Biochemist: The target is a helix-turn-helix transcriptional regulator from Enterobacterales: MSIDYAKKLLLIRKSEKLTQQEFADLTGISLSTIKKYETGHQPAGASTMESVIQAEKFKKYAMWLTINETFESAGQISPPLSPDGQENKTSSQSERKIG

The starting antibody Fv is: VH: EVQLVESGGGLVQPGGSLRLSCAASGFTFSDHYMNWVRQAPGKGLEWVGEIMTKAYDYTTHYAESVKGRFTISRDDSKNSLYLQMNSLKTEDTAVYYCARELILITKSGKIVRAWDPWGQGTTVTVSS VL: DIVMTQTPLSLSVTPGQPASISCKSSQSLDDDEDPVSLNWVLQKPGQSPQRLIYEDGIRFSGVPDRFSGSGSGTDFTLKISRVEAEDVGVYYCMQIDRVSTFGQGTKLEIK

Backbone model:
Amino acid sequence: MSIDYAKKLLLIRKSEKLTQQEFADLTGISLSTIKKYETGHQPAGASTMESVIQAEKFKKYAMWLTINETFESAGQISPPLSPDGQENKTSSQSERKIG
Amino acid sequence: EVQLVESGGGLVQPGGSLRLSCAASGFTFSDHYMNWVRQAPGKGLEWVGEIMTKAYDYTTHYAESVKGRFTISRDDSKNSLYLQMNSLKTEDTAVYYCARELILITKSGKIVRAWDPWGQGTTVTVSS
Amino acid sequence: DIVMTQTPLSLSVTPGQPASISCKSSQSLDDDEDPVSLNWVLQKPGQSPQRLIYEDGIRFSGVPDRFSGSGSGTDFTLKISRVEAEDVGVYYCMQIDRVSTFGQGTKLEIK
């Protein structure tokens, strides 16, 4: 698993305004595992990804997390991002999911 | 242009109730977390609370000084944010502002928050 | 709650001279990979607050480049390299999280 999945999981946690411990409690992922993939010491593995998308609160991100797509009419979303910070010269994908 | 306009302020007696509104335009209101901030006369800014989006079940958070008395809600179909204030006290006298919360990614890839824009404010006076 | 403490609370500056405002938090705003968002806002006389700087000194669009921010951990600084008359007002630092908090404000005046 690449560092890109770890960043996506971090974006989910931060957009939900959850602490690492709260995210651990909701997903069943250990706090140690969360700290490791957020610091880049370890990639976010397939079992970590599975734990997140099977959690009731985060099932809405399953499509975005796995295939980078959304389907809002079916309740599949990405975390919100806002368009216009001075450092917001990111890819067009990030800008399409503003909010 | 992105705009927030507060309304509903006025004079109310202690123990009374008042409902403030914040009308949003120029952006997709339903995609943004929203905040209320107040400023007592001659004093600094004090955060009142926030409301998240439908995707997060409209979760709210409140400052301890207003918890249990104030309720934040929103109606995304009307692009409107609300603050229901109950059991008002004289110390609730303030100008009340709404602000849009942004989630941003920096060039280094950090995920950060900022508030922009702010409304012009609406004045609440709690006096007997 | 994180307490934000600003110094000075009032500042008188000759036009064209620099100004510096300090903001200290009661606990570190740095996480290992996940710093808490420190922001600076300005409230000009008779106006609502407006954004200036987010994160480690990143200016919002339209903010003059004479404004800069720096700091980490518990210590943050807003600097104005050459104060102009339009810069008068009250400057607040703030942290944005589940519970958001402001500093007390620093009133900048022209002398």

Structural biologist: All structures and binding effects here are computed, not measured. Numbering is sequential along each chain; H: and L: mark heavy and light chain residues, and target residues have no prefix.

Biochemist: H:Met52 rests against Glu16 and Lys17. What is your verdict on H:Met52 to Arg?

Structural biologist: Unfavourable; predicted binding goes down. No reliable pose emerges to explain why. The starting design remains our template, the best so far.

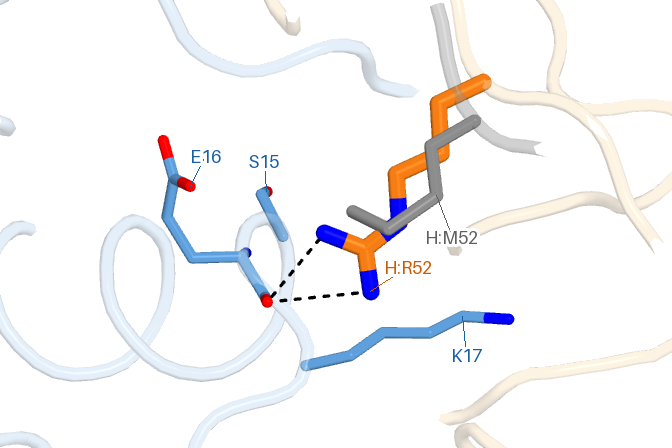
H:Met52 to Arg near Glu16 and Lys17, with the old side chain gray, the new orange and target residues blue. Throughout, dashed lines are the polar contacts of just the one model drawn; the discussion ignores those that don't recur across predictions.

Biochemist: H:Ala55's backbone hydrogen-bonds to Lys60, while L:Arg98 bonds to Lys17's backbone and salt-bridges Glu22. Would H:Ala55 to Leu with L:Arg98 to Leu bind any differently?

Structural biologist: Yes, more weakly, by prediction. The pose is uncertain, and neither mutation can be blamed alone.

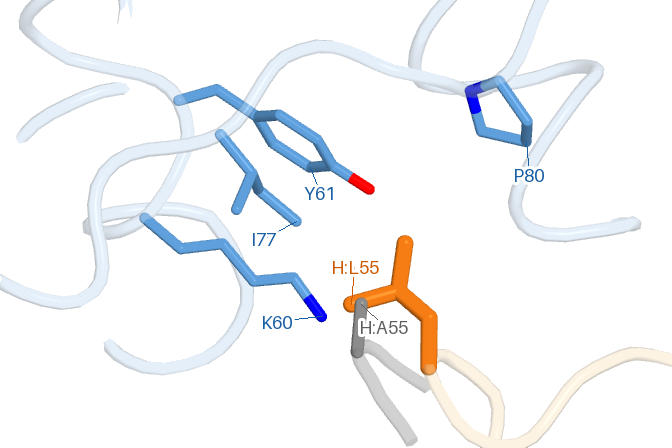
H:Ala55 to Leu near Lys60, Tyr61 and Ile77.

Biochemist: L:Asp34 forms salt bridges with Arg13 and Lys14. Is the binder worse after L:Asp34 to Glu?

Structural biologist: Yes, it is predicted to bind worse. The charge is conserved, so the extra length may matter, but there is no dependable structure to check.

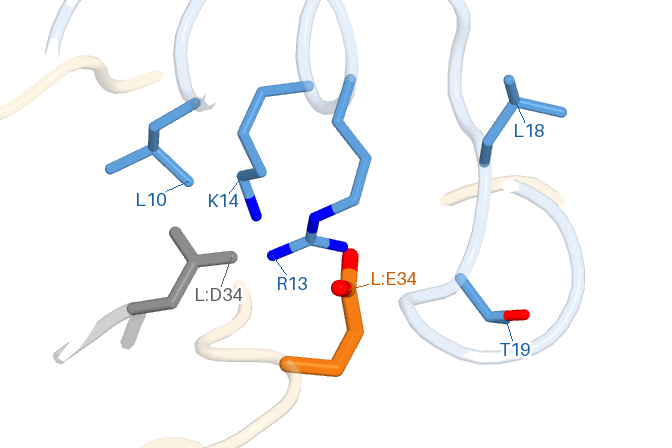
L:Asp34 to Glu, laid onto the template's pose, near Arg13 and Lys14.

Biochemist: H:Ile111 lies against Leu10 and Leu11. What happens with H:Ile111 to Glu?

Structural biologist: Binding is expected to deteriorate. The new contacts are unresolved, though a carboxylate plausibly suits this hydrophobic helix surface poorly.

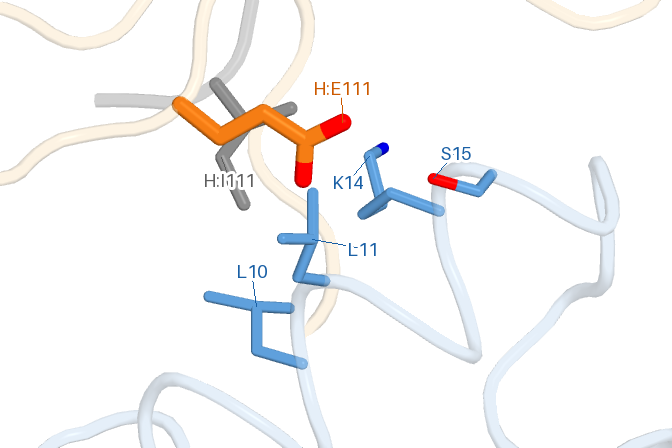
H:Ile111 to Glu near Leu10 and Leu11.

Biochemist: L:Ile58 grazes Gln86. Is complex formation favoured or disfavoured by L:Ile58 to Leu?

Structural biologist: Neither, in the prediction, so the template stays. The pose shifts and leucine finds no lasting contact, suggesting a peripheral position.

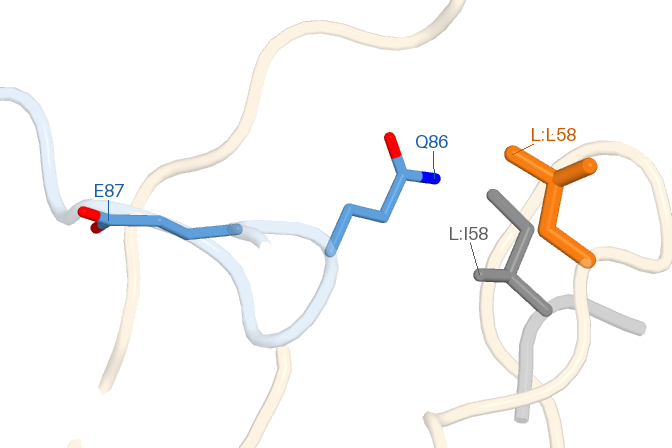
L:Ile58 to Leu near Gln86 and Glu87.

Biochemist: Back to H:Ala55 in CDR-H2, with its backbone bond to Lys60. Is H:Ala55 to Gly bad news?

Structural biologist: No, predicted binding rises greatly, and this candidate becomes the template. The bond persists as the binder resettles: H:Tyr56 now leans on Tyr61 and L:Asp97's backbone bonds to Lys17, while H:Met52 leaves Lys17. Glycine's small size or backbone freedom may let the loop seat better.

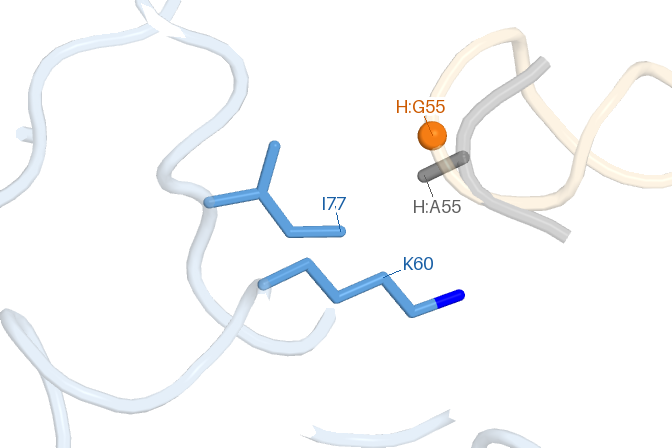
H:Ala55 to Gly near Lys60 and Ile77.

Biochemist: H:Leu104 now only brushes Leu81 and Ser82. How do you judge H:Leu104 to Phe?

Structural biologist: Neutral; computed binding is flat, and leucine stays. The ring also reaches Pro83 and Asp84, but all its contacts are glancing, probably too light to matter.

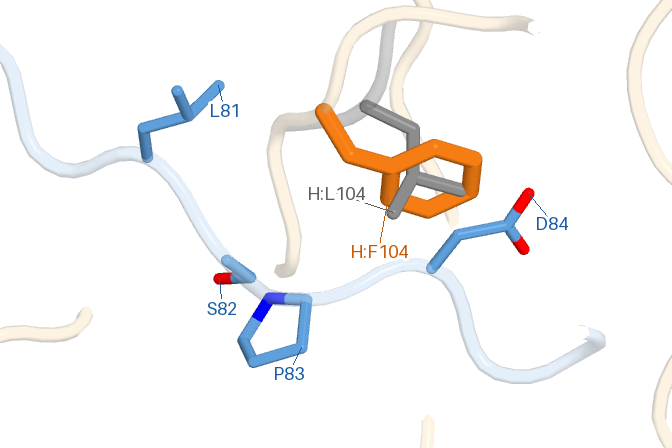
H:Leu104 to Phe beside Leu81 through Asp84.

Biochemist: H:Gly55 bonds to Lys60, and H:Ile111 sits against Leu10, Leu11 and Lys14. Would H:Gly55 to Asp with H:Ile111 to Met change binding?

Structural biologist: Yes, it is predicted to be far weaker. Aspartate keeps the backbone bond and meets Ile77, while methionine loses Leu10. H:Ile105 gains Leu11, but H:Tyr56 stops packing against Ser15. Crowding at the former glycine, a poorer hydrophobic fit, or both could be responsible.

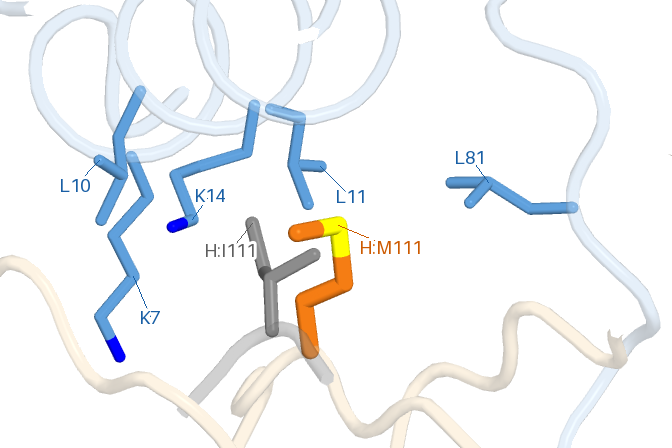
H:Ile111 to Met near Leu10, Leu11 and Lys14.

Biochemist: H:Asp31 in CDR-H1 skims Pro80. Does H:Asp31 to Ser make a worse binder than the template?

Structural biologist: No, modelled binding is about the same, and the template stands. Serine skims Pro80 too, although H:Met52 slips off Glu16. The charge here seems dispensable.

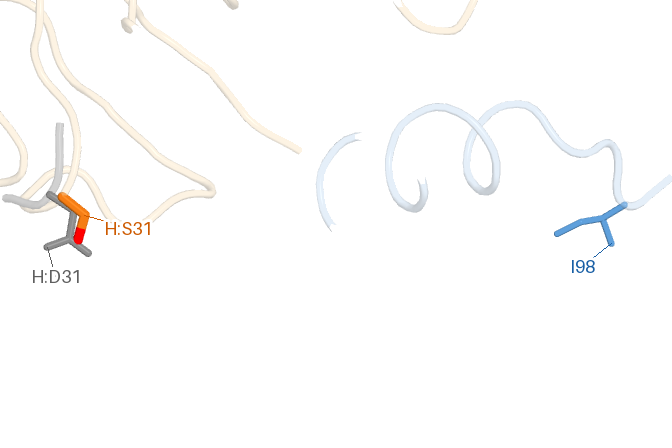
H:Asp31 to Ser near Ile98.

Biochemist: L:Arg98 in CDR-L3 holds Glu22 and the Lys17 backbone. What happens with L:Arg98 to Tyr?

Structural biologist: Predicted binding deteriorates. Tyrosine only just reaches Lys17, and H:Tyr56 loses its hydrogen bond to Ser15. A neutral ring cannot replace the salt bridge, which likely contributes.

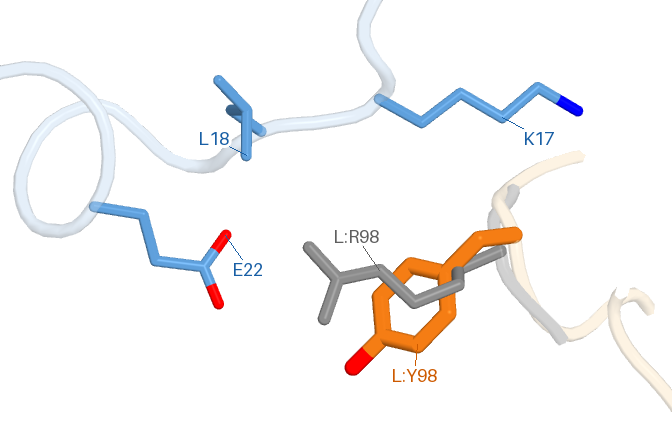
L:Arg98 to Tyr near Lys17 and Glu22.

Biochemist: H:Ile103 in CDR-H3 nestles among Ser15, Pro80 and Leu81, pairing backbones with Ser82. Does H:Ile103 to Val favour or disfavour the complex?

Structural biologist: It strongly disfavours it, by prediction. Valine keeps Leu81 and the backbone pairing but loses Ser15 and Pro80, and the H:Tyr56 bond to Ser15 goes too. Isoleucine's extra carbon apparently helps span the target's helix and loop.

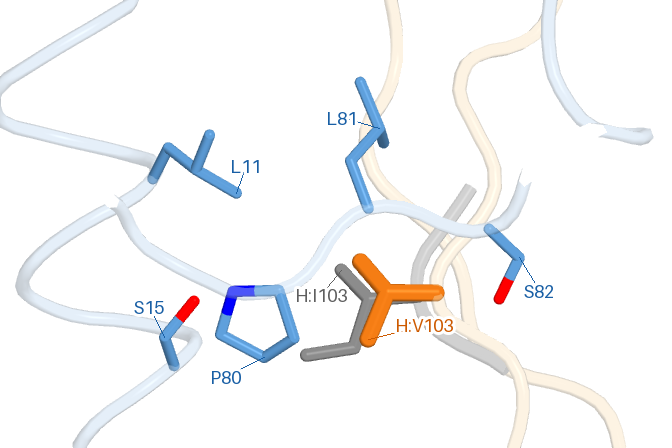
H:Ile103 to Val near Ser15, Pro80 and Leu81.

Biochemist: Next door, H:Leu104 lightly touches Leu81 and Ser82. Is H:Leu104 to Ile bad news?

Structural biologist: No, the prediction is neutral, so we keep leucine. Isoleucine brushes those residues and Asp84, again suggesting that this side chain carries little load.

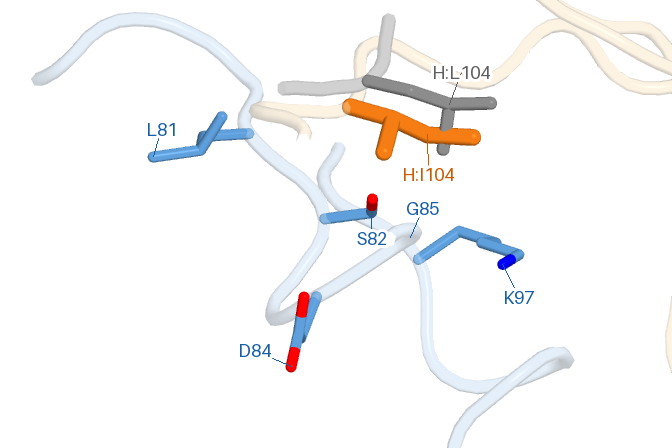
H:Leu104 to Ile near Leu81, Ser82 and Asp84.

Biochemist: H:Leu102 rests on Ser82, and H:Gly109's backbone bonds to Lys7. Your verdict on H:Leu102 to Tyr with H:Gly109 to Asp?

Structural biologist: Very unfavourable; computed binding drops sharply. Tyrosine has no stable contact, while aspartate keeps the bond and lies against Lys7. H:Ile103 loses Pro80, and H:Tyr56 its bond to Ser15. That wider disturbance may explain the drop, but I cannot assign it to either mutation.

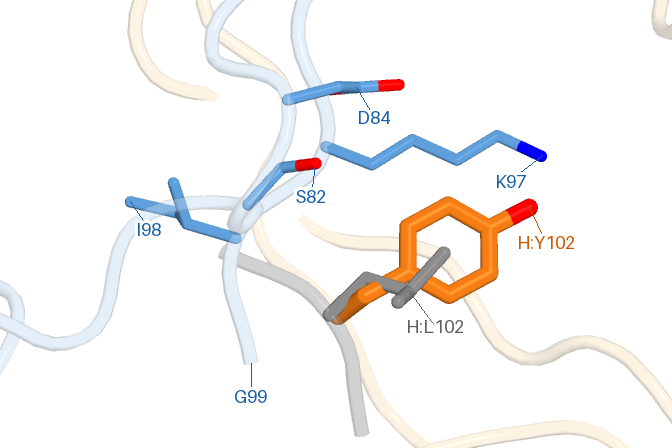
H:Leu102 to Tyr near Ser82 and Asp84.

Biochemist: L:Asp34 pairs with Arg13 and Lys14, and L:Asp97's backbone bonds to Lys17. Would L:Asp34 to Val with L:Asp97 to Gly bind any differently?

Structural biologist: Yes, more strongly in the prediction, and both enter the template. Valine makes no persistent contact, while glycine keeps the backbone bond. L:Pro35 settles onto Lys17 and Leu18, though packing is lost between H:Met52 and Glu16 and between H:Tyr56 and Ser15. The new seating may outweigh the lost salt bridges, but neither mutation earns the credit alone.

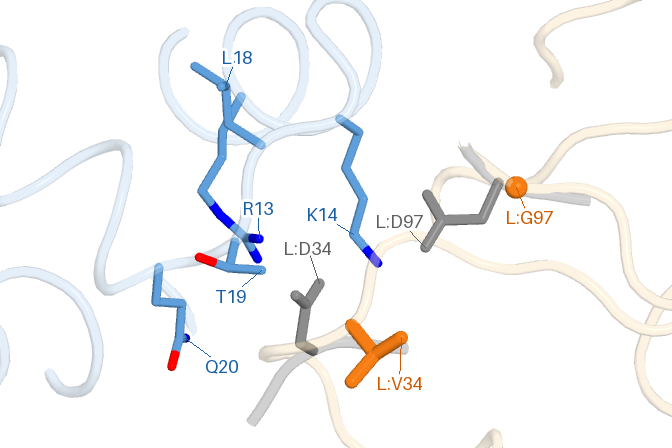
L:Asp34 to Val and L:Asp97 to Gly near Arg13, Lys14 and Leu18.

Biochemist: H:Arg113 bonds to Lys14's backbone and lies against Lys17, another positive charge. Is the binder worse after H:Arg113 to Phe?

Structural biologist: No, it is predicted to bind better and becomes the template. The ring lies along Lys14 and Lys17, H:Ile111 gains a backbone bond to Lys14, and H:Met52 and H:Tyr56 recover their lost packing. Phenylalanine probably relieves repulsion while covering the lysines' hydrocarbon stems.

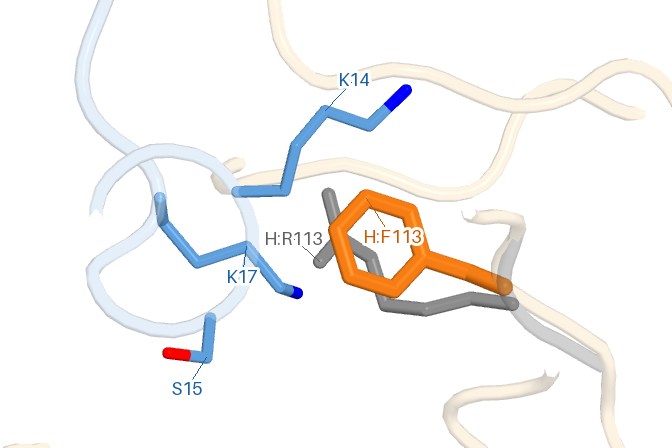
H:Arg113 to Phe near Lys14 and Lys17.

Biochemist: In this template H:Met52 contacts Glu16. What happens with H:Met52 to Arg now?

Structural biologist: Binding is expected to stay level, so methionine remains. Arginine bonds to Glu16's backbone but brings its charge against Lys17. H:Ile103 loses Leu81, and L:Glu33 its backbone bond to Gln20. Gains and losses may cancel. Since this mutation hurts the starting design, its effect seems to depend on context.

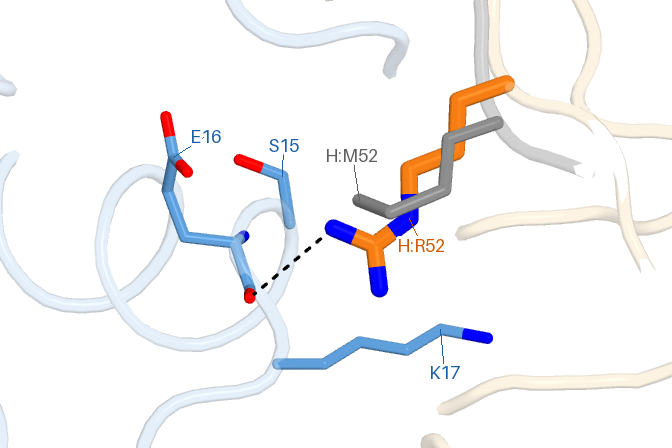
H:Met52 to Arg near Ser15, Glu16 and Lys17.

Biochemist: The framework residue L:Tyr54 has no consistent target contact. Is the complex favoured or disfavoured by L:Tyr54 to Asn?

Structural biologist: Neither, by prediction, and tyrosine stays. Asparagine does not engage the target either, which is presumably why.

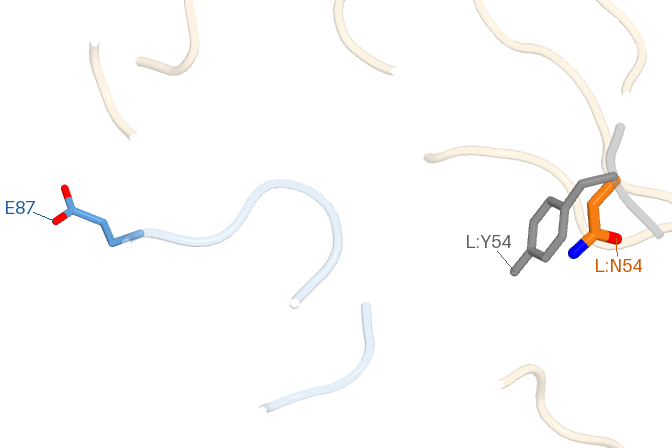
L:Tyr54 to Asn, shown with Glu87.

Biochemist: Which candidate is best overall?

Structural biologist: The one combining H:Ala55 to Gly, H:Arg113 to Phe, L:Asp34 to Val and L:Asp97 to Gly. Its interface is confidently modelled, and its predicted binding is far better than the starting design's.

Its sequence is: VH: EVQLVESGGGLVQPGGSLRLSCAASGFTFSDHYMNWVRQAPGKGLEWVGEIMTKGYDYTTHYAESVKGRFTISRDDSKNSLYLQMNSLKTEDTAVYYCARELILITKSGKIVFAWDPWGQGTTVTVSS VL: DIVMTQTPLSLSVTPGQPASISCKSSQSLDDDEVPVSLNWVLQKPGQSPQRLIYEDGIRFSGVPDRFSGSGSGTDFTLKISRVEAEDVGVYYCMQIGRVSTFGQGTKLEIK

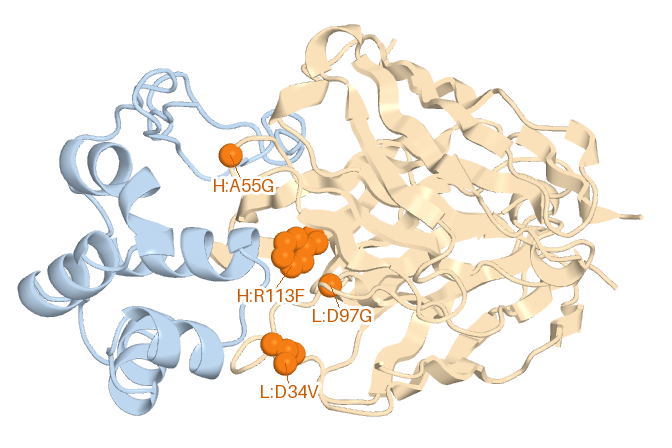
The whole final complex, with the target pale blue, the binder pale orange and side chains that differ from the start as orange spheres.

Biochemist: So what does this target want from a binder?

Structural biologist: The predictions favour surrounding Lys17, with acids at H:Glu50 and H:Glu101 for its charge, rings at H:Tyr33, H:Phe113 and L:Pro35 for packing, and a backbone bond from L:Gly97. L:Arg98 adds a positive partner for Glu22.

They also favour aliphatic side chains in CDR-H3: H:Ile103 spanning Ser15, Pro80 and Leu81, H:Ile105 on Leu81, and H:Ile111 over Leu10 and Leu11. In CDR-H2 they prefer tiny H:Gly55 beside H:Tyr56, which hydrogen-bonds to Ser15 and Tyr61. H:Asp31, H:Leu104, L:Tyr54 and L:Ile58 tolerate the mutations tried.

They argue against shortening H:Ile103, putting an acid at H:Ile111, giving up L:Arg98, or keeping arginine in place of H:Phe113. Larger residues at H:Gly55 look unwelcome, as does the combination of tyrosine at H:Leu102 and aspartate at H:Gly109.